The surface that the binder covers is built from strands, helices and loops, with aromatic and aliphatic side chains lying beside charged ones. It belongs to a DUF5318 domain-containing protein from Acidithrix, of which the sequence here may be a single domain. The binder is a nanobody, numbered sequentially along its chain rather than by an antibody scheme. All structures and binding outcomes here are computer predictions, not measurements.

Target: MERQSKIDISGVNERTVDFVLARRALLRAFGRGEVLKTEICDAQPELMRAALNLGKPKSSICPICRDTKLVSVYFAFGPKLPAHGRCLNSESEIDSILSRHIDAKVYEVEVCLNCKWNHLDRLLAPFVFGEESA

Starting nanobody: QVQLVESGGGLVQPGGSLRLSCAASRSISGIFEVGWYRQAPGKERESVASHYIDGSTNYADSVKGRFTISRDNAKNTVYLQMNSLKPEDTAVYYCTTKKFLGRELSWGQGTQVTVSS

A model of the two together, with the target as the first chain:
């Protein structure tokens, strides 16, 4: 317990951006035939590998194939992190990244392992007083 | 499979301004990164500006404070506002998109910007 400290990612001292409205709008456009399945079921190979190896099961089912439960994966980006992103495998690693890297961003991504649907769910970032990143 | 077509390039005097537009053939809503690269004669392509799905941006040091990238998802269009242009900004400018964790950029055909007296 003394070896690990957590930042409360659901509360104080973090910024959260939710992509629910964007997700809803995209799914409505798909239902109207304005967006092709191939345009939204297009998870890139690295994302699919992360989902297969490190995906965390969700209770929700893929909105496209309606057959497979989704998984969540987490990727960190920042000036002091690899340019291609760092896949994270635990909540403690998320907390560690956000506490150590004031310019870091962690994307939570849902992925369907069956049809390759993928969408950003949330962005998590450290709350930084008195300075704005460029 | 996204087709990107740039426009708005041309000849301008130093200190002038140009606005580049990039029309996409399909929706850019949900595209993780859109951006602009440029290639000057005899040089490799270099990143100029990026706009990410979360609204954040990144700029090459040589253009910070002078260039502004934006995207209009409803119009499927990416813009680059270029102010205080210098001869060193002379290049072919390319619009790009990149999917989340994608290995390759999608590229437009390019538009020439020339900054000269």
């Amino acid at each position: 317990m003394e070896r690990q400290s957590k930042i409360d990612i659901s509360g104080v001292n973090e910024r959260t951006v939710d992509f629910v409205l964007a997700r809803r709008a995209l799914l409505r456009a798909f239902g109207r035939g304005e967006v092709l399945k191939t345009e939204i079921c297009d998870a890139q190979p690295e994302l699919m590998r992360a989902a297969l190896n490190l995906g965390k099961p969700k209770s929700s089912i893929c909105p496209i194939c309606r057959d497979t439960k989704l998984v969540s994966v987490y990727f960190a980006f920042g000036p002091k992190l690899p340019a291609h992103g760092r896949c994270l495998n635990s909540e403690s690693e998320i907390d560690s990244i956000l506490s150590r890297h004031i310019d870091a961003k962690v994307y939570e991504v849902e992925v369907c392992l069956n049809c390759k649907w993928n969408h950003l769910d949330r962005l998590l970032a450290p709350f930084v007083f008195g300075e704005e990143s460029a | 499979q996204v087709q990107l077509v740039e426009s708005g390039g041309g000849l301008v005097q130093p200190g002038g301004s140009l606005r580049l537009s990039c029309a996409a053939s399909r929706s850019i809503s949900g595209i993780f990164e859109v951006g602009w690269y440029r290639q000057a004669p005899g040089k490799e392509r270099e990143s100029v500006a990026s706009h990410y799905i979360d609204g954040s941006t990144n700029y090459a040091d040589s253009v910070k404070g002078r260039f502004t990238i934006s995207r209009d998802n409803a119009k499927n269009t990416v813009y680059l506002q270029m102010n205080s242009l210098k001869p060193e900004d002379t290049a072919v400018y390319y619009c790009t998109t990149k999917k989340f964790l994608g290995r390759e950029l999608s590229w437009g055909q390019g538009t020439q910007v020339t900054v000269s007296s």

At the outset, the binder's CDR3 sets Phe100 among target Leu47, Phe75, Phe77, Tyr107, Val109 and Leu120, while Lys99 pairs with target Asp42. In CDR2, Asp54 and Ser56 meet target Lys105, and in CDR1, Arg26 and Phe32 touch target Glu39 and Tyr107, respectively. Each trial mutates the template, the best design so far, and is compared with it.

Trial 1 combines Asp54Lys in CDR2 with Leu101Arg in CDR3, and the pair ranks worse. Position 54 gives up its salt bridge to target Lys105 and hydrogen bond to Tyr107, moving against Val17 and Phe19 as the binder shifts. Arg101 gains a salt bridge to target Glu46 but leaves Leu47. Repulsion from Lys105 may contribute, though the mutations cannot be judged separately.

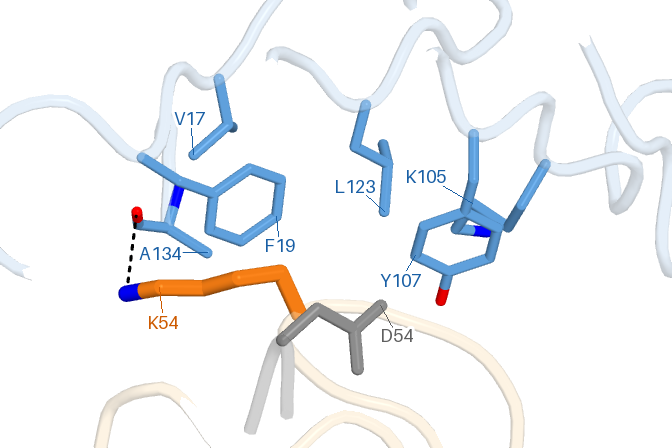
Asp54Lys near target Val17, Phe19, Lys105 and Tyr107, with the old side chain gray, the new one orange and target residues blue. Here and below, any dashes link polar atoms that lie close in one sampled model; the text goes by what most predictions agree on, which may be fewer bonds.

In trial 2, Leu101Asn with Gly102Ala is predicted to bind more tightly. Leu101 makes only nonpolar contacts, whereas Asn101 keeps touching target Phe75 and hydrogen-bonds to the backbone of Leu47 and His84. Ala102 rests on target Gln44, which glycine only grazes, and binder Arg103 now reaches His84. Either mutation could be responsible, and both enter the template.

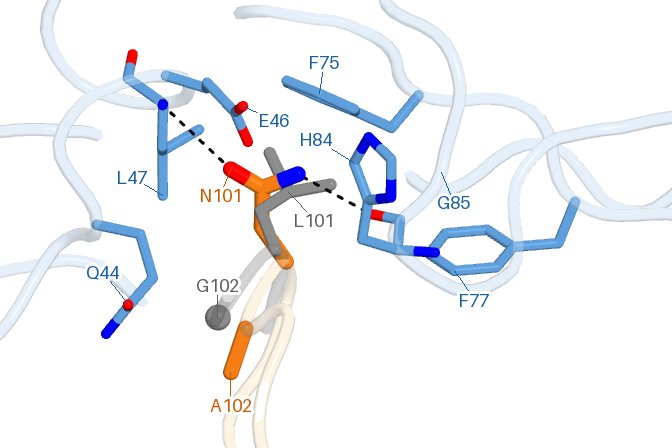
Leu101Asn and Gly102Ala beside target Gln44, Leu47, Phe75 and His84.

Trial 3, Arg103Leu in CDR3, is predicted to be tolerated, with no clear gain, so arginine stays. Leucine loses the salt bridge to target Glu46 and the hydrogen bond to His84 but still lies against that histidine. These polar bonds apparently add little, perhaps because water competes for them.

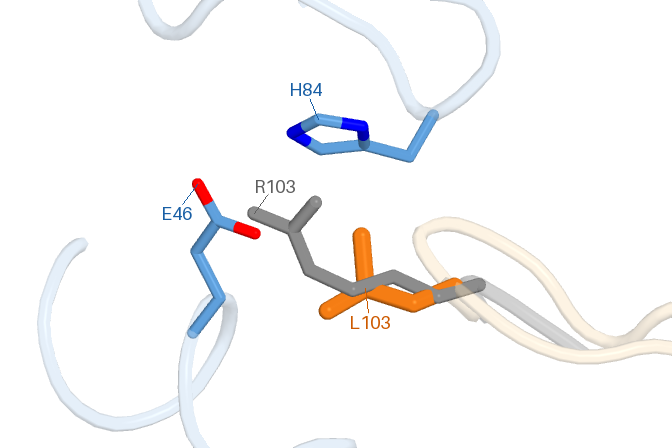
Arg103Leu with target Glu46 and His84.

Phe32Ile, in CDR1, is computed to be strongly unfavorable in trial 4. Isoleucine touches the same target rings, Phe77 and Tyr107, but the binder shifts, and the hydrogen bonds of Asn101 and Arg103 noted above are lost. A flat aromatic face may seat the binder in a way that a branched chain cannot.

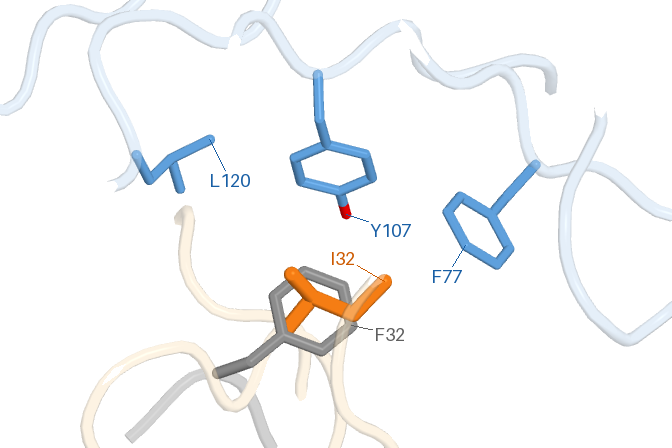
Phe32Ile against target Phe77 and Tyr107.

Trial 5 pairs Arg26Pro in CDR1 with Asn101Leu and is predicted to bind more weakly. Proline touches target Val35 and Glu39 but cannot make the salt bridge and hydrogen bond that arginine forms with Glu39 in this template. Leu101 trades its hydrogen bonds to the target backbone for nonpolar contact with Leu47. Polar bonds disappear at both sites, and either loss may matter.

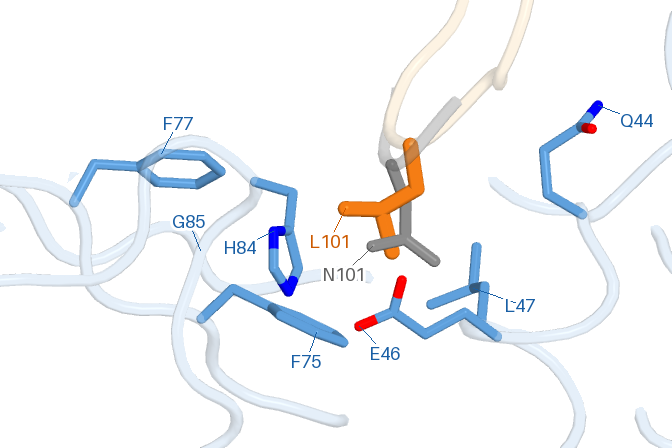
Asn101Leu among target Gln44, Leu47, Phe75 and His84.

Phe32His and Asp54Ile, made together in trial 6, rank far worse. The mutations replace the phenyl ring beside target Phe77 and Tyr107 with a smaller, polar ring and remove the charge partner of Lys105. The variant has no reliably predicted binding position, so its new contacts cannot be interpreted.

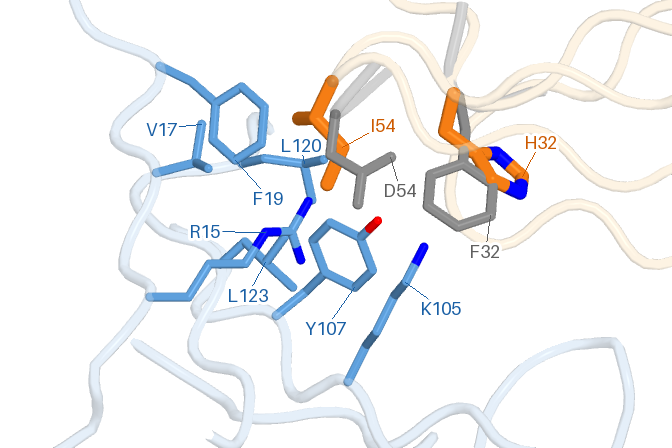
Asp54Ile and Phe32His, laid onto the earlier design's pose, near target Lys105, Tyr107, Leu120 and Leu123.

In trial 7, Ser56Arg in CDR2 is computed to be unfavorable. Serine hydrogen-bonds to target Lys105, whereas arginine reaches to Ala83 and the backbone of Gly78. The binder shifts, breaking the Asp54 salt bridge and lifting Ile53 from target Leu120. A long, positive side chain probably fits poorly next to Lys105.

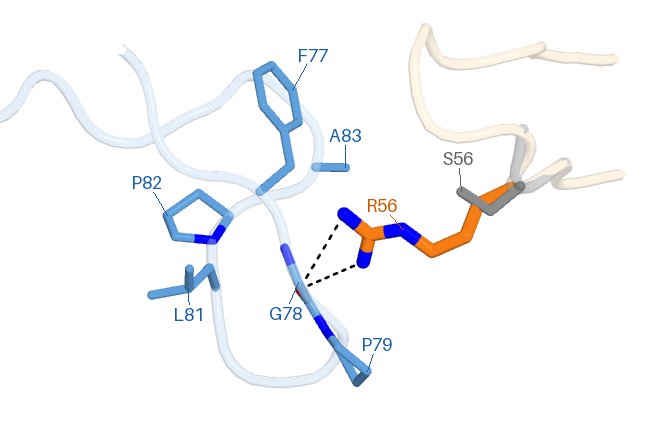
Ser56Arg near target Gly78 and Ala83, with the old binder laid onto the new pose.

Trial 8 makes Asn101Thr, which is predicted to be advantageous and joins the template. Threonine lies against target Leu47 and Phe75 without asparagine's hydrogen bonds to the backbone, and binder Lys99 gains contact with Gln44. Those bonds are evidently dispensable, and a compact, partly nonpolar residue may simply fit better.

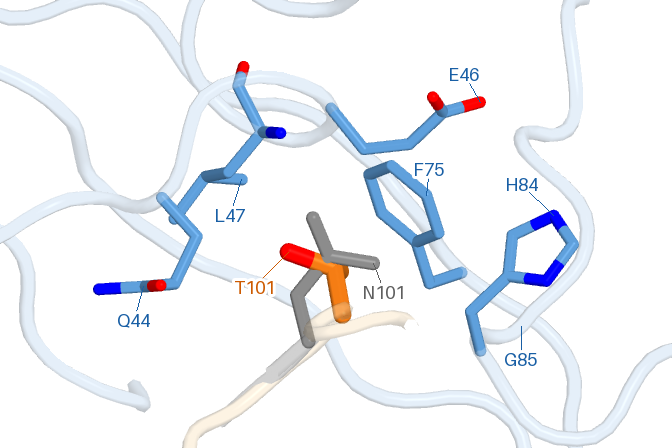
Asn101Thr beside target Leu47, Phe75 and His84.

Thr101Leu, in trial 9, is predicted to bind much more weakly. Leucine touches the same target residues, Leu47 and Phe75, but other contacts give way: Phe32 leaves target Phe77, Lys99 leaves Gln44 and Phe100 leaves Leu47. Its greater bulk seems to unsettle the surrounding interface.

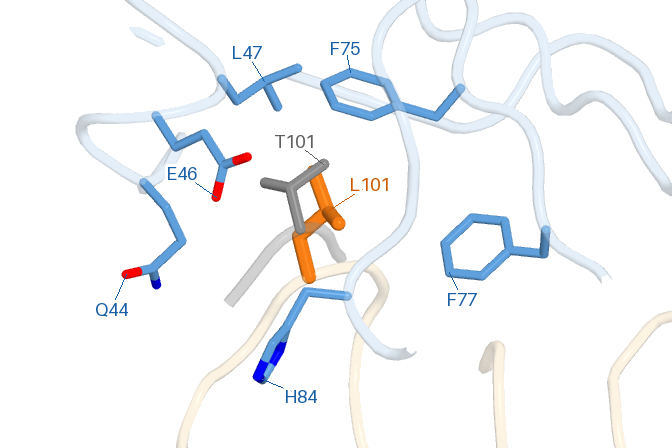
Thr101Leu against target Leu47 and Phe75.

Trial 10 joins Thr101Met to Arg103Glu, a combination predicted to be severely damaging. Methionine adds contact with target Glu46, but binder Lys99 again leaves Gln44. Glu103 loses arginine's bonds to target Glu46 and His84 and finds no stable partner. Bulk at 101 and a negative charge near Glu46 are both plausible causes.

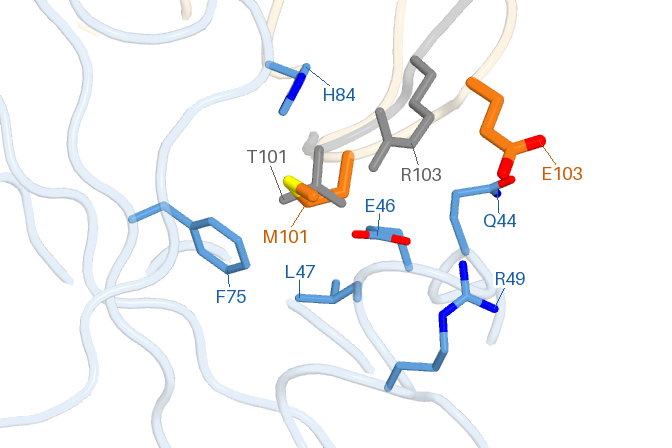
Thr101Met and Arg103Glu near target Glu46, Leu47, Phe75 and His84.

In trial 11, Gly30Lys in CDR1 ranks better and is carried forward. Glycine has no lasting contact with the target, while lysine extends along Leu26, Asn118 and His119. It forms a salt bridge with Asp42 and hydrogen bonds to Asn118 and the Ile40 backbone, and binder Ser27 gains a backbone hydrogen bond to target Glu39. Lysine appears to fill an unused site that suits both its hydrocarbon stem and its charged tip.

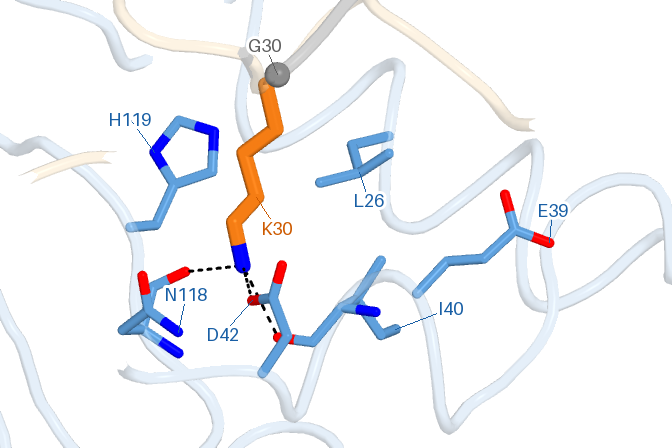
Gly30Lys among target Leu26, Ile40, Asp42, Asn118 and His119.

Ser56Gly, in trial 12, is computed to be about neutral and is not adopted. The hydrogen bond to target Lys105 disappears, leaving only a glancing contact, while binder Asp54 gains one to Tyr107. The serine hydroxyl seems to be optional.

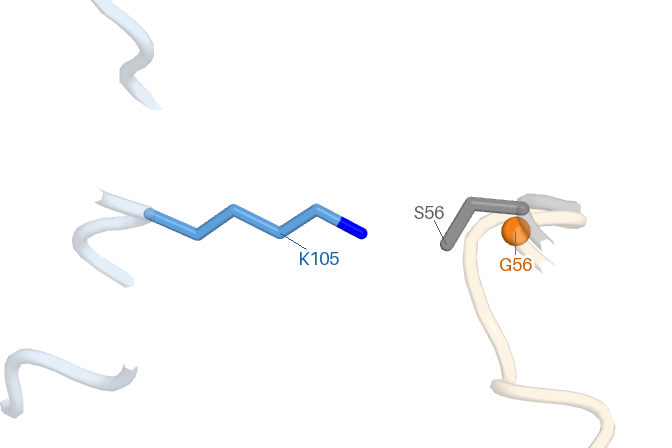
Ser56Gly next to target Lys105.

Trial 13, Phe100Trp, is computed to be highly unfavorable. Tryptophan keeps contact with target Phe77, Tyr107, Val109 and Leu120 but loses Leu47 and Phe75. Binder Lys99 and Ala102 also loosen from target Asp42 and Gln44, which suggests that the larger ring cannot settle into the space that phenylalanine occupies.

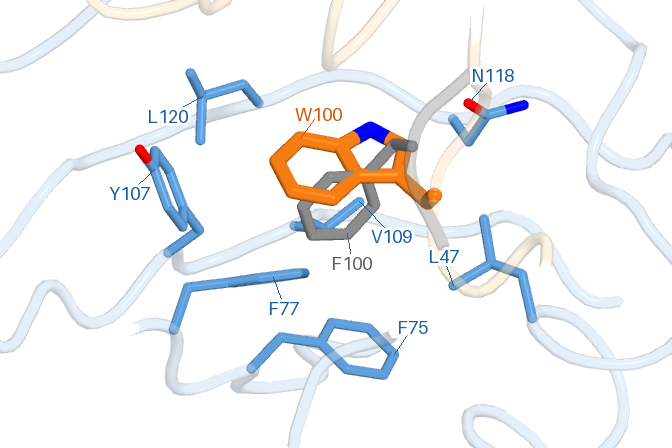
Phe100Trp among target Leu47, Phe75, Phe77, Tyr107, Val109 and Leu120.

Trial 14 makes Arg103Leu on the present template, and it ranks about the same. Arginine here has no salt bridge to target Glu46, so leucine forfeits only a hydrogen bond to His84 while still touching that ring. The position again appears permissive, and arginine is retained.

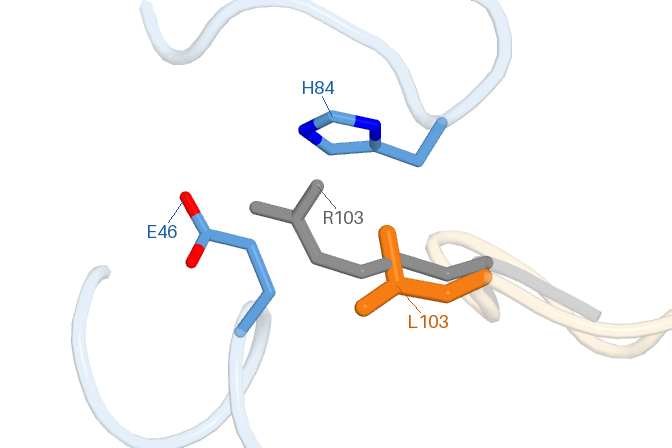
Arg103Leu beside target His84 and Glu46.

In trial 15, Lys98Tyr in CDR3 is predicted to be very damaging. Lysine merely brushes target Ala83, and tyrosine gains contact with His84. However, binder Lys99 draws away from target Asp42 and Gln44, and Phe100 from Leu47. The ring probably disturbs the seating of the loop.

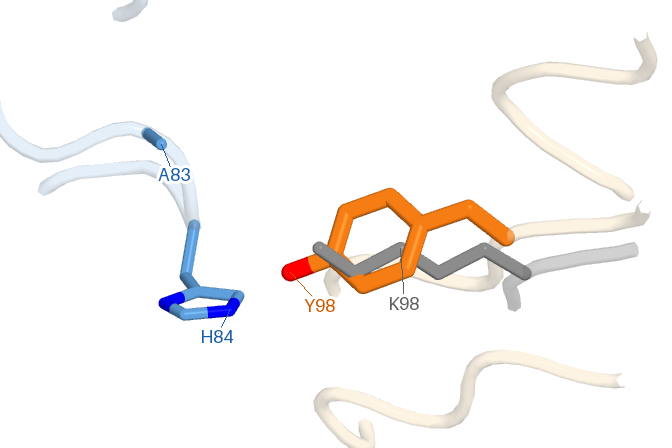
Lys98Tyr near target Ala83 and His84.

Ser27Arg in CDR1 and Phe100Ile, combined in trial 16, are predicted to bind more weakly. Arg27 exchanges a backbone hydrogen bond to target Glu39 for a salt bridge to Glu34 and contact with Val35. Ile100 retains only Phe77 and Tyr107 of phenylalanine's target partners. An underfilled hydrophobic patch is a likely cost, although neither mutation is tested alone.

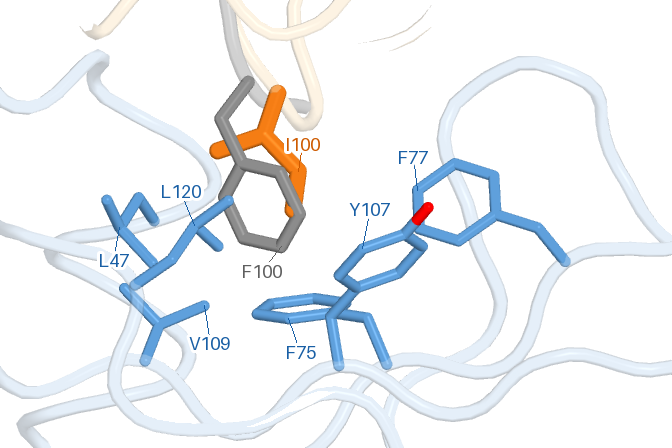
Phe100Ile with target Leu47, Phe75, Phe77, Tyr107, Val109 and Leu120.

Trial 17, Lys99Asn, ranks worse. Asparagine still touches target Gln44, but it is short and neutral, and both the salt bridge and the close contact with Asp42 are gone. This charge pair appears to make a real contribution.

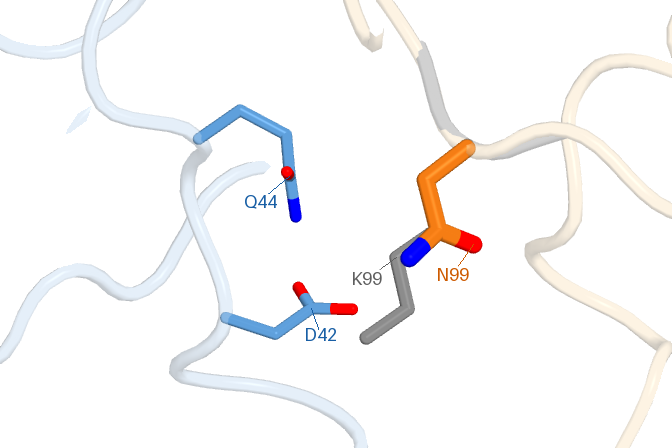
Lys99Asn beside target Asp42 and Gln44.

In trial 18, Lys98Phe ranks far worse. In place of lysine's slight contact with target Ala83, phenylalanine meets Phe75, Phe77 and Tyr107, and the binder adopts a different orientation. The new ring may compete for the patch that Phe100 covers in the template.

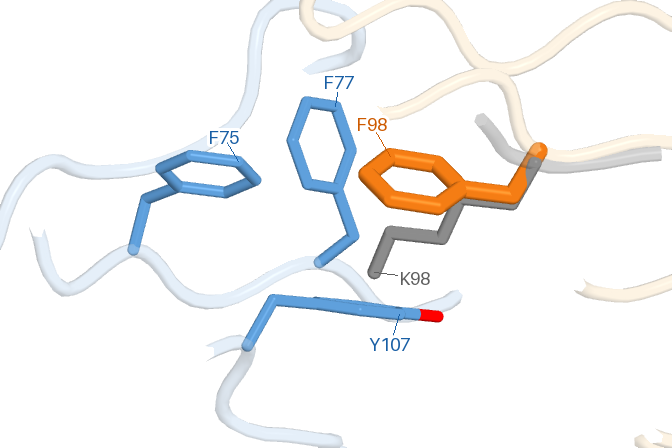
Lys98Phe against target Phe75, Phe77 and Tyr107, with the old binder laid onto the new pose.

The best design overall is the one from trial 11, which differs from the start by Gly30Lys, Leu101Thr and Gly102Ala. It ranks far better than the starting nanobody, and its interface is predicted with confidence.

Final nanobody: QVQLVESGGGLVQPGGSLRLSCAASRSISKIFEVGWYRQAPGKERESVASHYIDGSTNYADSVKGRFTISRDNAKNTVYLQMNSLKPEDTAVYYCTTKKFTARELSWGQGTQVTVSS

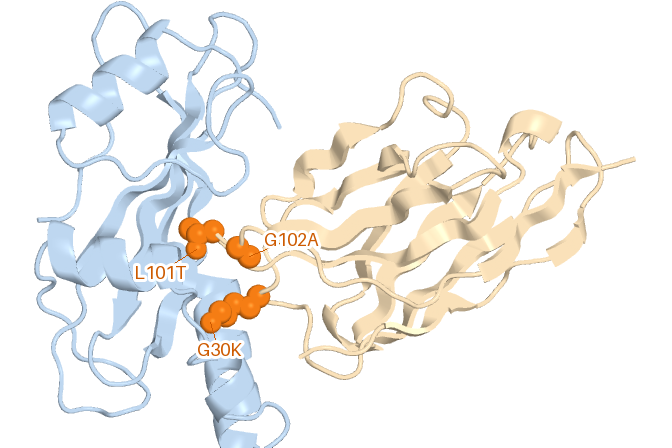
The whole final complex, with the target pale blue, the binder pale orange and the side chains that differ from the start shown as orange spheres.

On this target, the predictions favor a closely fitted aromatic center with charge pairs around it. Phenylalanine is preferred at binder position 100, covering the hydrophobic patch around target Phe75, Phe77 and Tyr107, and at position 32 alongside. Lysines at 30 and 99 complement target Asp42, with Lys30 also engaging Asn118 and the nearby backbone. Position 101 does best with a compact threonine against target Phe75. Ala102 by target Gln44 and Asp54 opposite Lys105 are worth keeping, although neither is tested in isolation. Position 56 accepts serine or glycine, and 103 accepts arginine or leucine.

The predictions argue against aromatic rings at 98, tryptophan at 100, isoleucine at 32, leucine at 101 and a long positive side chain near target Lys105. A new contact seems to help only when it leaves the existing interface in place.